# Side-chain changes in a minibinder against a Bartonella tetratricopeptide repeat protein

The target is a tetratricopeptide repeat protein from an unclassified Bartonella.

Target sequence, possibly a single domain: MMKKHISKLVYIAILSLVTISHSYGQNRLNRDSSFEEFYKAAQQGEVRAQLVVGTMYSVGKGVAQDVELAVRWYCLAASQGYKEAQYSLGVSYYEGYGIKQDKAEAFRWLKLAAEQGLSLAQFHIAMINFDGDGVEKT

Starting binder sequence: SESEKLMARLAKEIKKLMKQLKALTFERQKTKYFERKDKKKNGKDSPLTKKLKKKAKKIFEKIQKLKLEYAKTKISLEDN

Structure prediction before any mutation:
């Protein structure tokens, strides 16, 4: 009698806890998340995951290296205003990495990231301007 | 926090490598300038220019790996 009632309620409670735990773990991102976990979040529009996925393609971590695809993910995140992705896109244009080199386009994206206070972008612009790279273009 | 300290250390290391990459880019530009002053050229990179390009690529790849670690750490910091 008691065994029947307890096992039904306990079974339902365990299934609920297991379902909640699996769902919670699958929705959380951290440093140890797999490429597949980042990729799912990136496809759902999570801009930080889009940058991570792009950078994983750039270095070939957890996925075969594809620098052109990396830049496409940077574009998605950068177009949403994510300053770290704007920086990565700017660097890609500056170096011609995964996209045809275009220093004017690079400066535009780096400036957007720098205006948002990203110190890496501010530093990169300072290095470009000090070196006189834009002067030679005129 | 430890994540904030790690992100600061990664950013500092990236800036250090960016300085090295800039210095190497300057050396590459000088090498190309002197190669062009030598009227013997066929449009192919010299052995020295190839070596400098390979070194620059290694530094750039190291920067990309550090950027990946930075981006992952930022997600962990913001979501936990």
């Amino acid at each position: 009698m008691m065994k029947k009632h307890i096992s039904k309620l306990v079974y339902i409670a365990i299934l609920s806890l297991v379902t909640i735990s699996h769902s919670y773990g699958q929705n959380r991102l951290n440093r140890d998340s797999s490429f597949e976990e980042f990729y799912k979040a990136a496809q759902q529009g999570e801009v930080r995951a889009q940058l991570v996925v792009g950078t994983m393609y750039s270095v070939g971590k957890g996925v075969a290296q594809d620098v052109e695809l990396a830049v496409r993910w940077y574009c998605l995140a950068a177009s949403q205003g994510y300053k770290e992705a704007q920086y990565s896109l700017g660097v890609s244009y500056y170096e011609g990495y995964g996209i045809k080199q275009d220093k004017a386009e690079a400066f535009r994206w780096l400036k957007l990231a720098a205006e948002q206070g990203l110190s890496l972008a501010q530093f990169h612009i300072a290095m470009i301007n000090f070196d006189g790279d834009g002067v030679e273009k005129t | 926090s430890e994540s904030e300290k790690l992100m600061a250390r990664l950013a500092k290391e990236i800036k250090k490598l960016m300085k090295q990459l800039k210095a190497l880019t300057f050396e590459r530009q000088k090498t190309k300038y002197f190669e062009r002053k030598d009227k013997k050229k066929n449009g192919k990179d010299s052995p020295l220019t190839k070596k400098l390009k390979k070194k620059a690529k290694k530094i750039f790849e190291k920067i990309q790996k550090l950027k990946l670690e930075y981006a992952k750490t930022k997600i962990s910091l913001e979501d936990n």

All structures and binding outcomes here are computed predictions, and none has been tested by experiment.

## A71L, K72I and D79N

The mutant A71L/K72I/D79N has about the same predicted affinity as the template, the best design so far, which stays in place. L71 keeps target L51 and reaches target E84, but I72 loses target F38 and V52. N79 trades a salt bridge to target R48 for hydrogen bonds. Gains and losses may cancel.

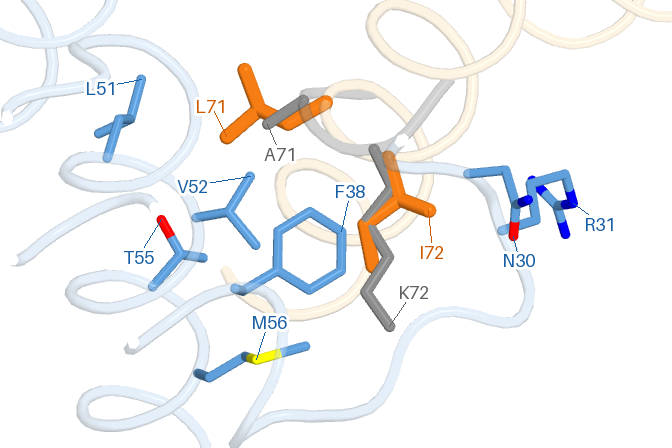
K72I and A71L near target R31, F38, L51 and V52, with old side chains gray, new ones orange and target residues blue. In every panel, a dashed line is a polar contact in that particular model; the text goes by what most predictions agree on, which may be fewer bonds.

## F60L

The F60L mutant is predicted to bind about as tightly as the template and is not retained. The smaller leucine loses target V91 but still lies against target E95 and Y97, suggesting that an aromatic ring is dispensable here.

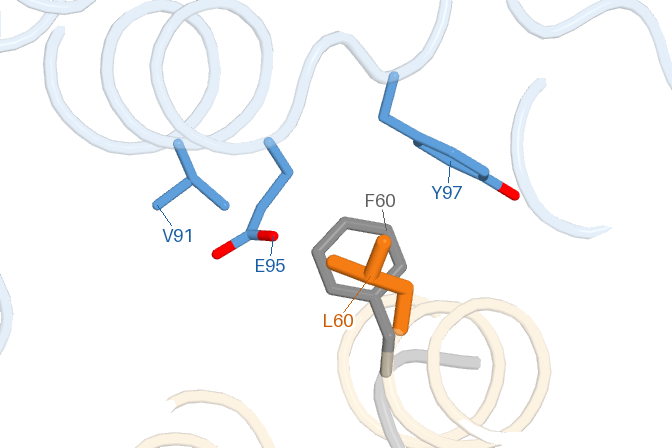
F60L with target V91, E95 and Y97.

## L21K

For the binder carrying L21K, the computed association is favored, and this mutant becomes the template. On the first helix, leucine only grazes target E95, whereas lysine forms a salt bridge with it. Giving the carboxylate a complementary charge probably explains the gain.

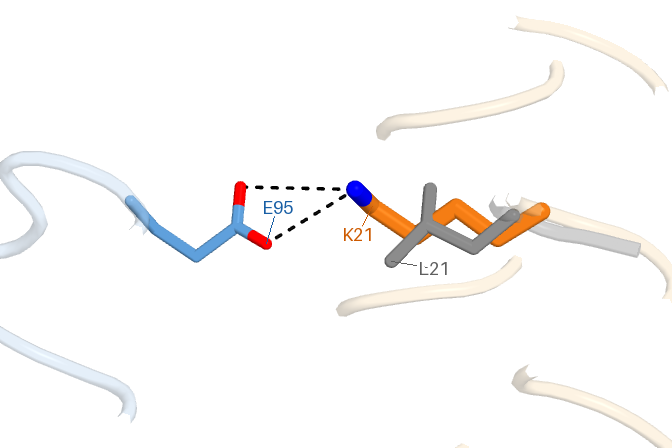
L21K with target E95.

## K32E, F60V and K67V

Together, K32E, F60V and K67V bring a large loss of predicted affinity. Position 32 has no stable target contact either way. V60 loses target V91, as the tolerated leucine did, while V67 gives up lysine's packing on target Y87 and hydrogen bond to target S88. Position 67 is thus a plausible, though unisolated, cause.

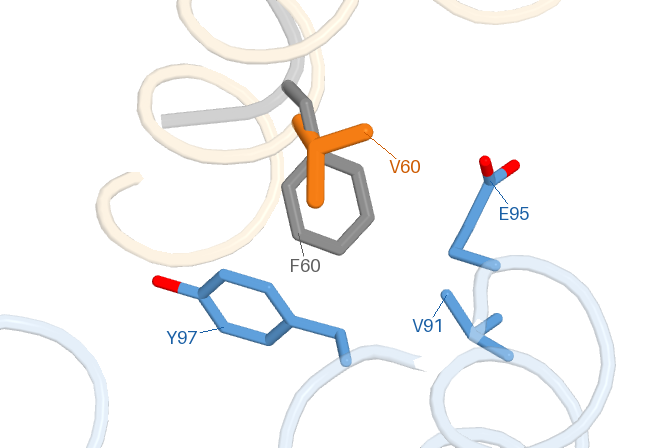
F60V with target V91, E95 and Y97.

## R28K, T73G and K74D

The R28K/T73G/K74D mutant is expected to bind far less tightly than the template, and it cannot be placed reliably on the target. In the template, binder R28 has no lasting contact, T73 touches target R31, and K74 pairs with target E84. Aspartate could repel that glutamate, and glycine could destabilize the second helix.

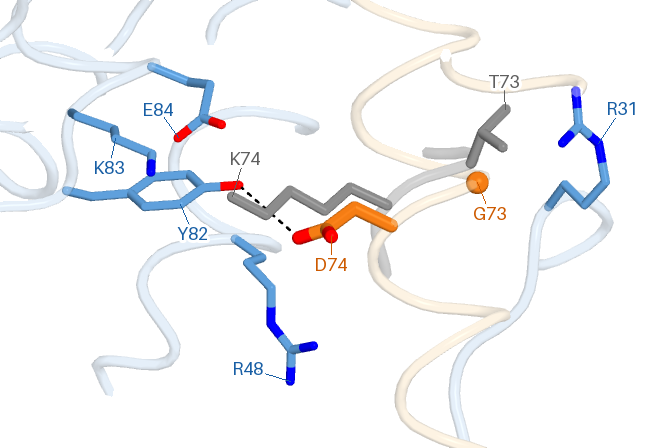
K74D and T73G near target R31, Y82 and E84.

## K15R

With K15R, the modelled association is on par with the template, so lysine stays. Arginine keeps target F123 but loses the hydrogen bond to target S119 and the packing on target L120. Those contacts appear to be expendable.

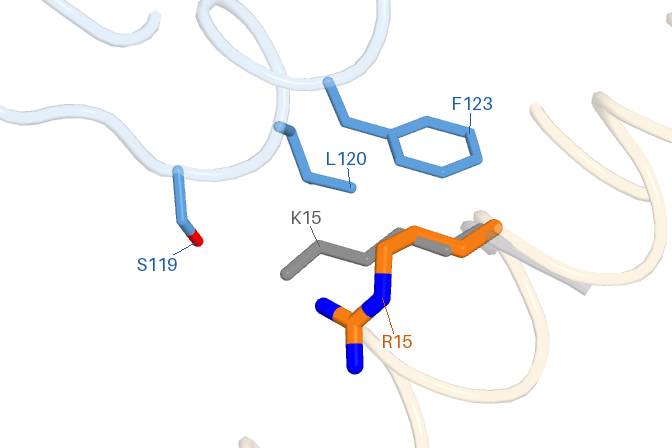
K15R with target S119, L120 and F123.

## I75V

I75V leaves predicted affinity essentially unchanged and is not adopted at this step. Valine rests against target L29, F38 and R48 just as isoleucine does, so this largely nonpolar site seems not to need the extra carbon.

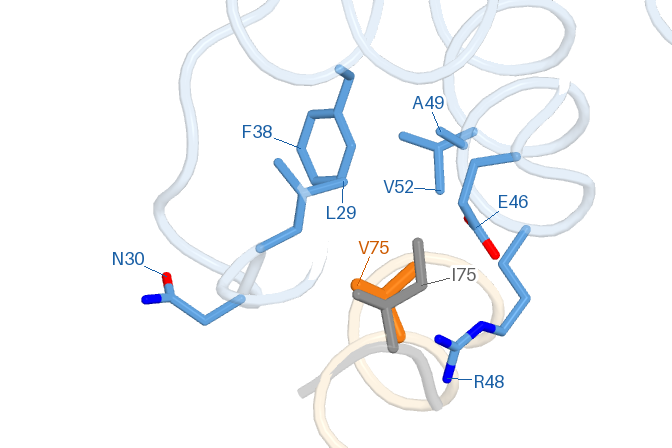
I75V with target L29, F38 and R48.

## K19T

The K19T mutant is predicted to bind about as well as the template, which is kept. Lysine lies against target F123, while the shorter threonine only brushes target F123 and M127. The lysine's packing probably contributes little.

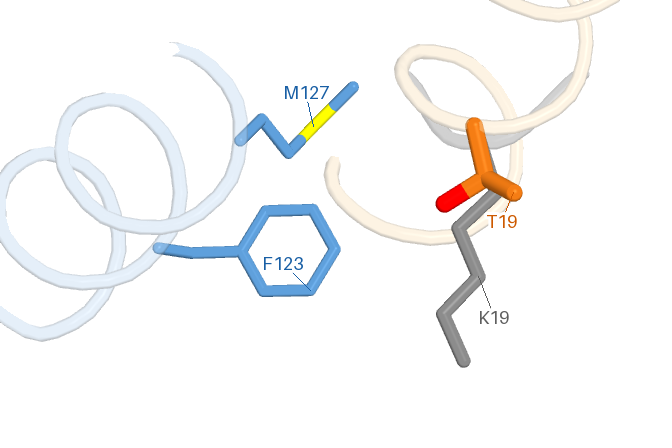
K19T with target F123 and M127.

## K21Y, K32R and A71N

For the binder carrying K21Y, K32R and A71N, the computed association is strongly disfavored. Y21 hydrogen-bonds to target E95 but cannot form the salt bridge, and position 32 still has no steady contact. N71 bonds to target T55 yet sets a polar amide against target L51. Both the lost charge pair and this mismatch may contribute.

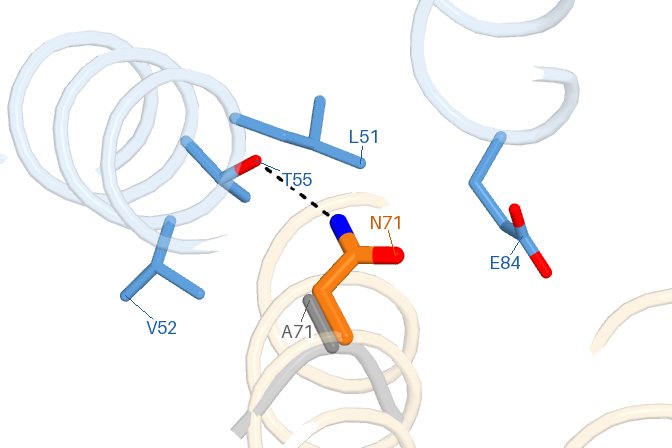
A71N with target L51, V52, T55 and E84.

## A71F, K72R and E78Y

Combining A71F, K72R and E78Y lowers predicted affinity sharply, and the binder shifts on the target. F71 contacts target L51 and E84. R72 loses lysine's hydrogen bond to the target R31 backbone and only skims its neighbors, while Y78 replaces a salt bridge to target R48 with packing. The added bulk may prevent the second helix from seating as before.

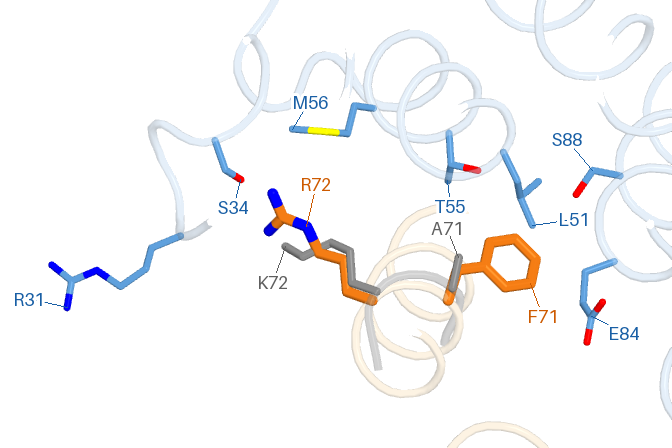
K72R and A71F near target R31, L51, M56 and E84.

## M18L, K22Y and K65Y

The M18L/K22Y/K65Y mutant is expected to bind about as tightly as the template and is set aside. L18 keeps target F123 and H124 but loses target M127. Y22 exchanges a salt bridge to target D131 for broader packing and a hydrogen bond to target H124, and Y65 adds a bond to the target V59 backbone. The new contacts may merely offset the lost ones.

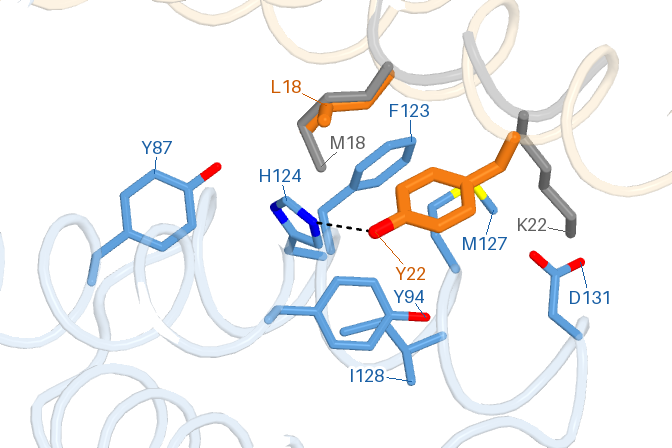
K22Y and M18L near target Y94, F123, H124, M127 and D131.

## A11L, L68A and I75E

With A11L, L68A and I75E, the modelled association is heavily disfavored, and no dependable pose emerges. In the template, A11 touches target L120, and L68 lies against target T55, M56 and K61. Alanine would remove much of the latter packing, while E75 would put a charge beside target L29 and F38. Any of the changes could be responsible.

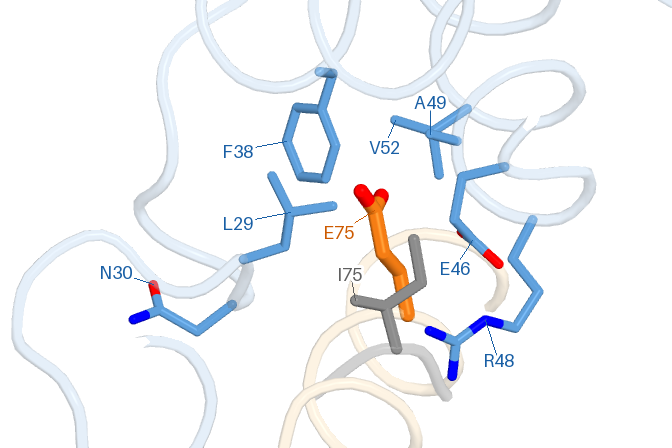
I75E laid onto the template's pose, near target L29, F38 and R48.

## K65Q, K67Q and K74R

K65Q, K67Q and K74R together match the template in predicted affinity and are not carried forward. Q65 largely withdraws from target V59, Q67 hydrogen-bonds to target Y87 instead of S88, and R74 preserves the salt bridge to target E84. A long polar residue at 67 apparently suffices in this setting.

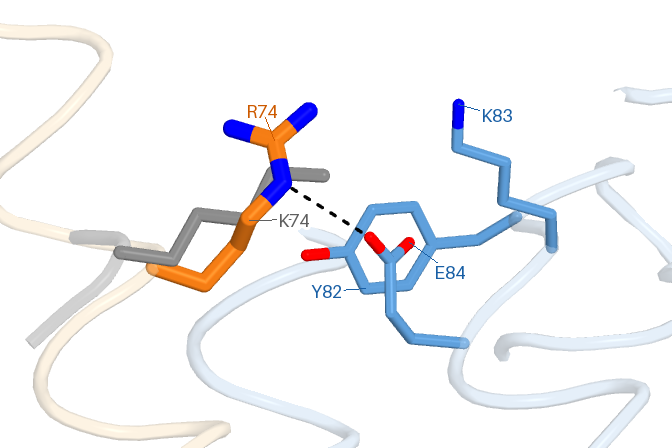
K74R with target Y82, K83 and E84.

## K15R, L68A and K74E

The K15R/L68A/K74E mutant is predicted to bind much more weakly than the template, and its placement is uncertain. Since K15R is tolerated alone, suspicion falls on the other changes. A68 would strip packing from target T55 and M56, and E74 would face the like charge of target E84.

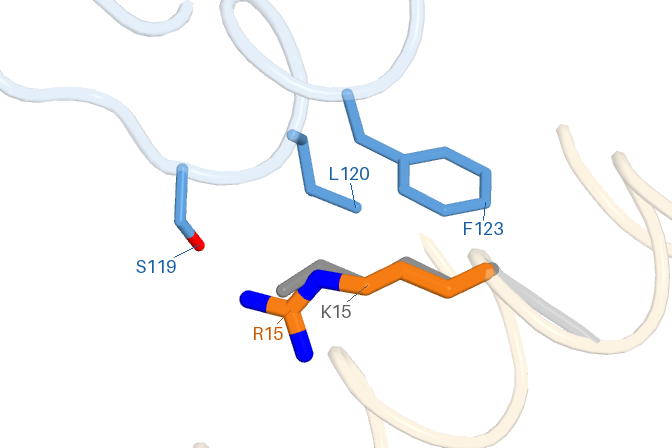
K15R laid onto the template's pose, near target S119, L120 and F123.

## K67R, A71L and I75V

For the binder carrying K67R, A71L and I75V, the computed association is favored, making it the new template. R67 keeps target Y87 and S88 and adds a salt bridge and a backbone hydrogen bond to target E84, whose bridge to binder K74 lapses. L71 extends from target L51 to T55 and E84, while V75 loses target F38. I75V alone is neutral, so the gain may come from R67, L71 or the combination.

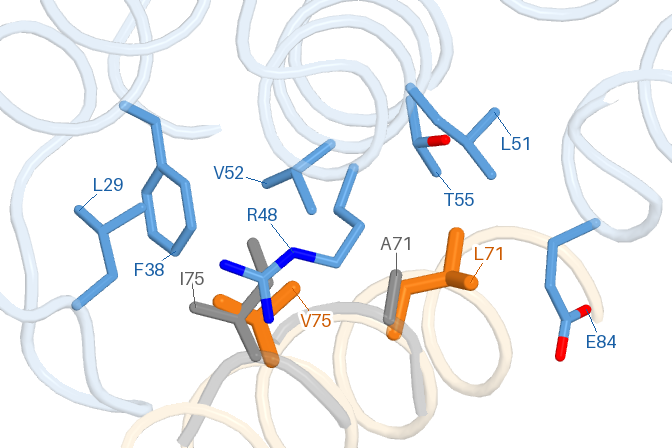
I75V and A71L near target L29, F38, R48, L51, T55 and E84.

## S3N, F34L and S76E

The mutant S3N/F34L/S76E shows no clear shift in predicted affinity, and the template stands. Positions 3 and 34 have no persistent target contact before or after. E76 keeps target N30 and adds packing and a backbone hydrogen bond to target R31, without evident benefit.

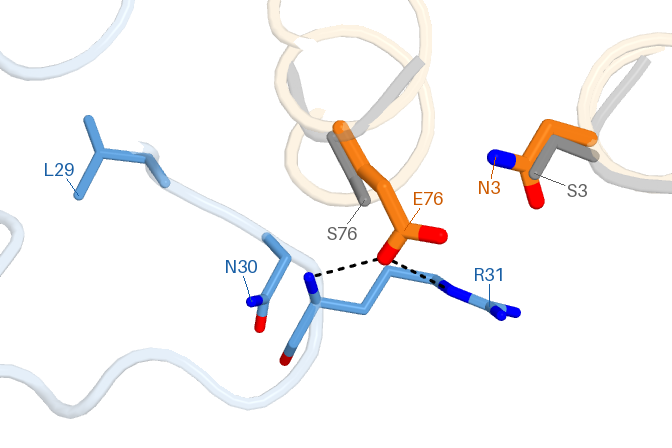
S76E and S3N, with target L29, N30 and R31.

## F60D, R67S and D79E

The F60D/R67S/D79E mutant is expected to bind less tightly than the template. D60 replaces packing on target V91, E95 and Y97 with a like charge near target E95, and S67 loses arginine's whole network. E79 keeps the salt bridge to target R48 but drops hydrogen bonds to target R28 and L29. The changes at 60 and 67 seem the likelier causes.

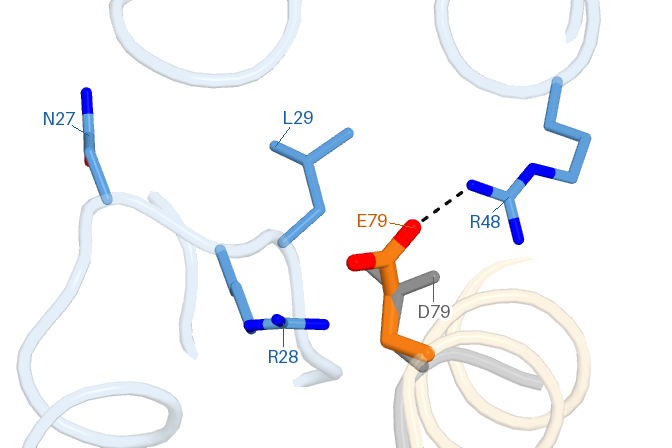
D79E with target N27, R28, L29 and R48.

## K22H

With K22H, the modelled association is comparable to that of the template, which is retained. Histidine stays against target M127 but loses the salt bridge to target D131, suggesting that this charge pair matters little.

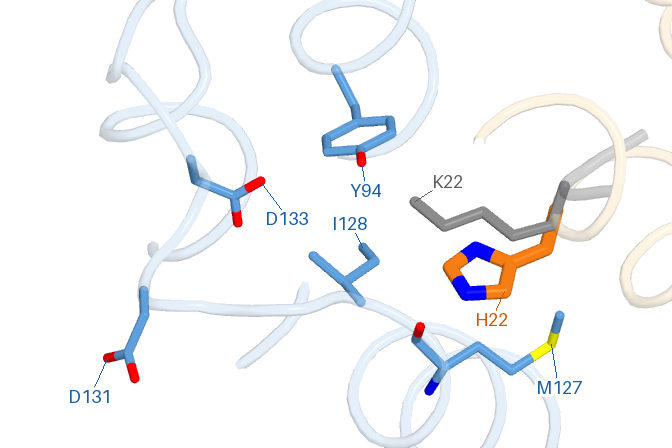
K22H with target M127 and D131.

## The final design and the target's preferences

The best design carries L21K, K67R, A71L and I75V. Its interface is modelled with confidence, and it is predicted to bind far better than the starting binder.

Final binder sequence: SESEKLMARLAKEIKKLMKQKKALTFERQKTKYFERKDKKKNGKDSPLTKKLKKKAKKIFEKIQKLRLEYLKTKVSLEDN

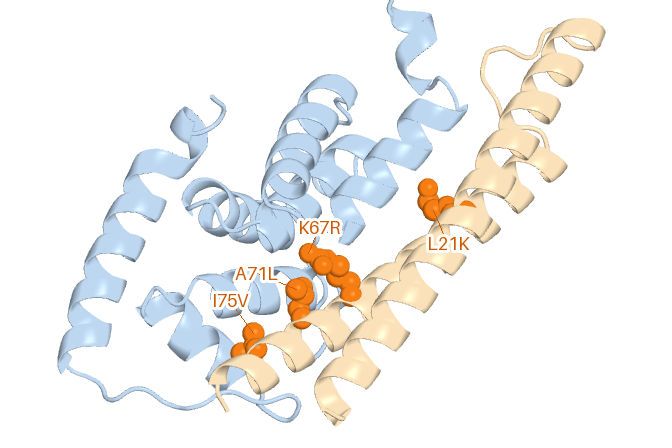
The final complex, with the target pale blue, the binder pale orange and side chains that differ from the start as orange spheres.

On the first helix, the predictions favor lysine at binder position 21, opposite target E95, the only gain traced to a single change. Binder I14 and M18 cover the target patch around L120, F123 and M127, while positions 15, 19 and 22 tolerate the substitutions tried singly.

On the second helix, the predictions favor a long polar residue at 67, with arginine reaching target E84, Y87 and S88 in the best design. Nonpolar side chains suit the neighboring surfaces: phenylalanine or leucine at 60 against target Y97, leucine at 68 and 71 over target M56, T55 and L51, and valine or isoleucine at 75 beside target L29. Binder K72 bonds to the target R31 backbone, and acidic residues at 78 and 79 pair with target R48.

The predictions argue against acids at 60, 74 or 75, short side chains at 67 or 68, and asparagine or phenylalanine at 71. These cautions all come from mutants with several changes, so the cost of each remains an inference.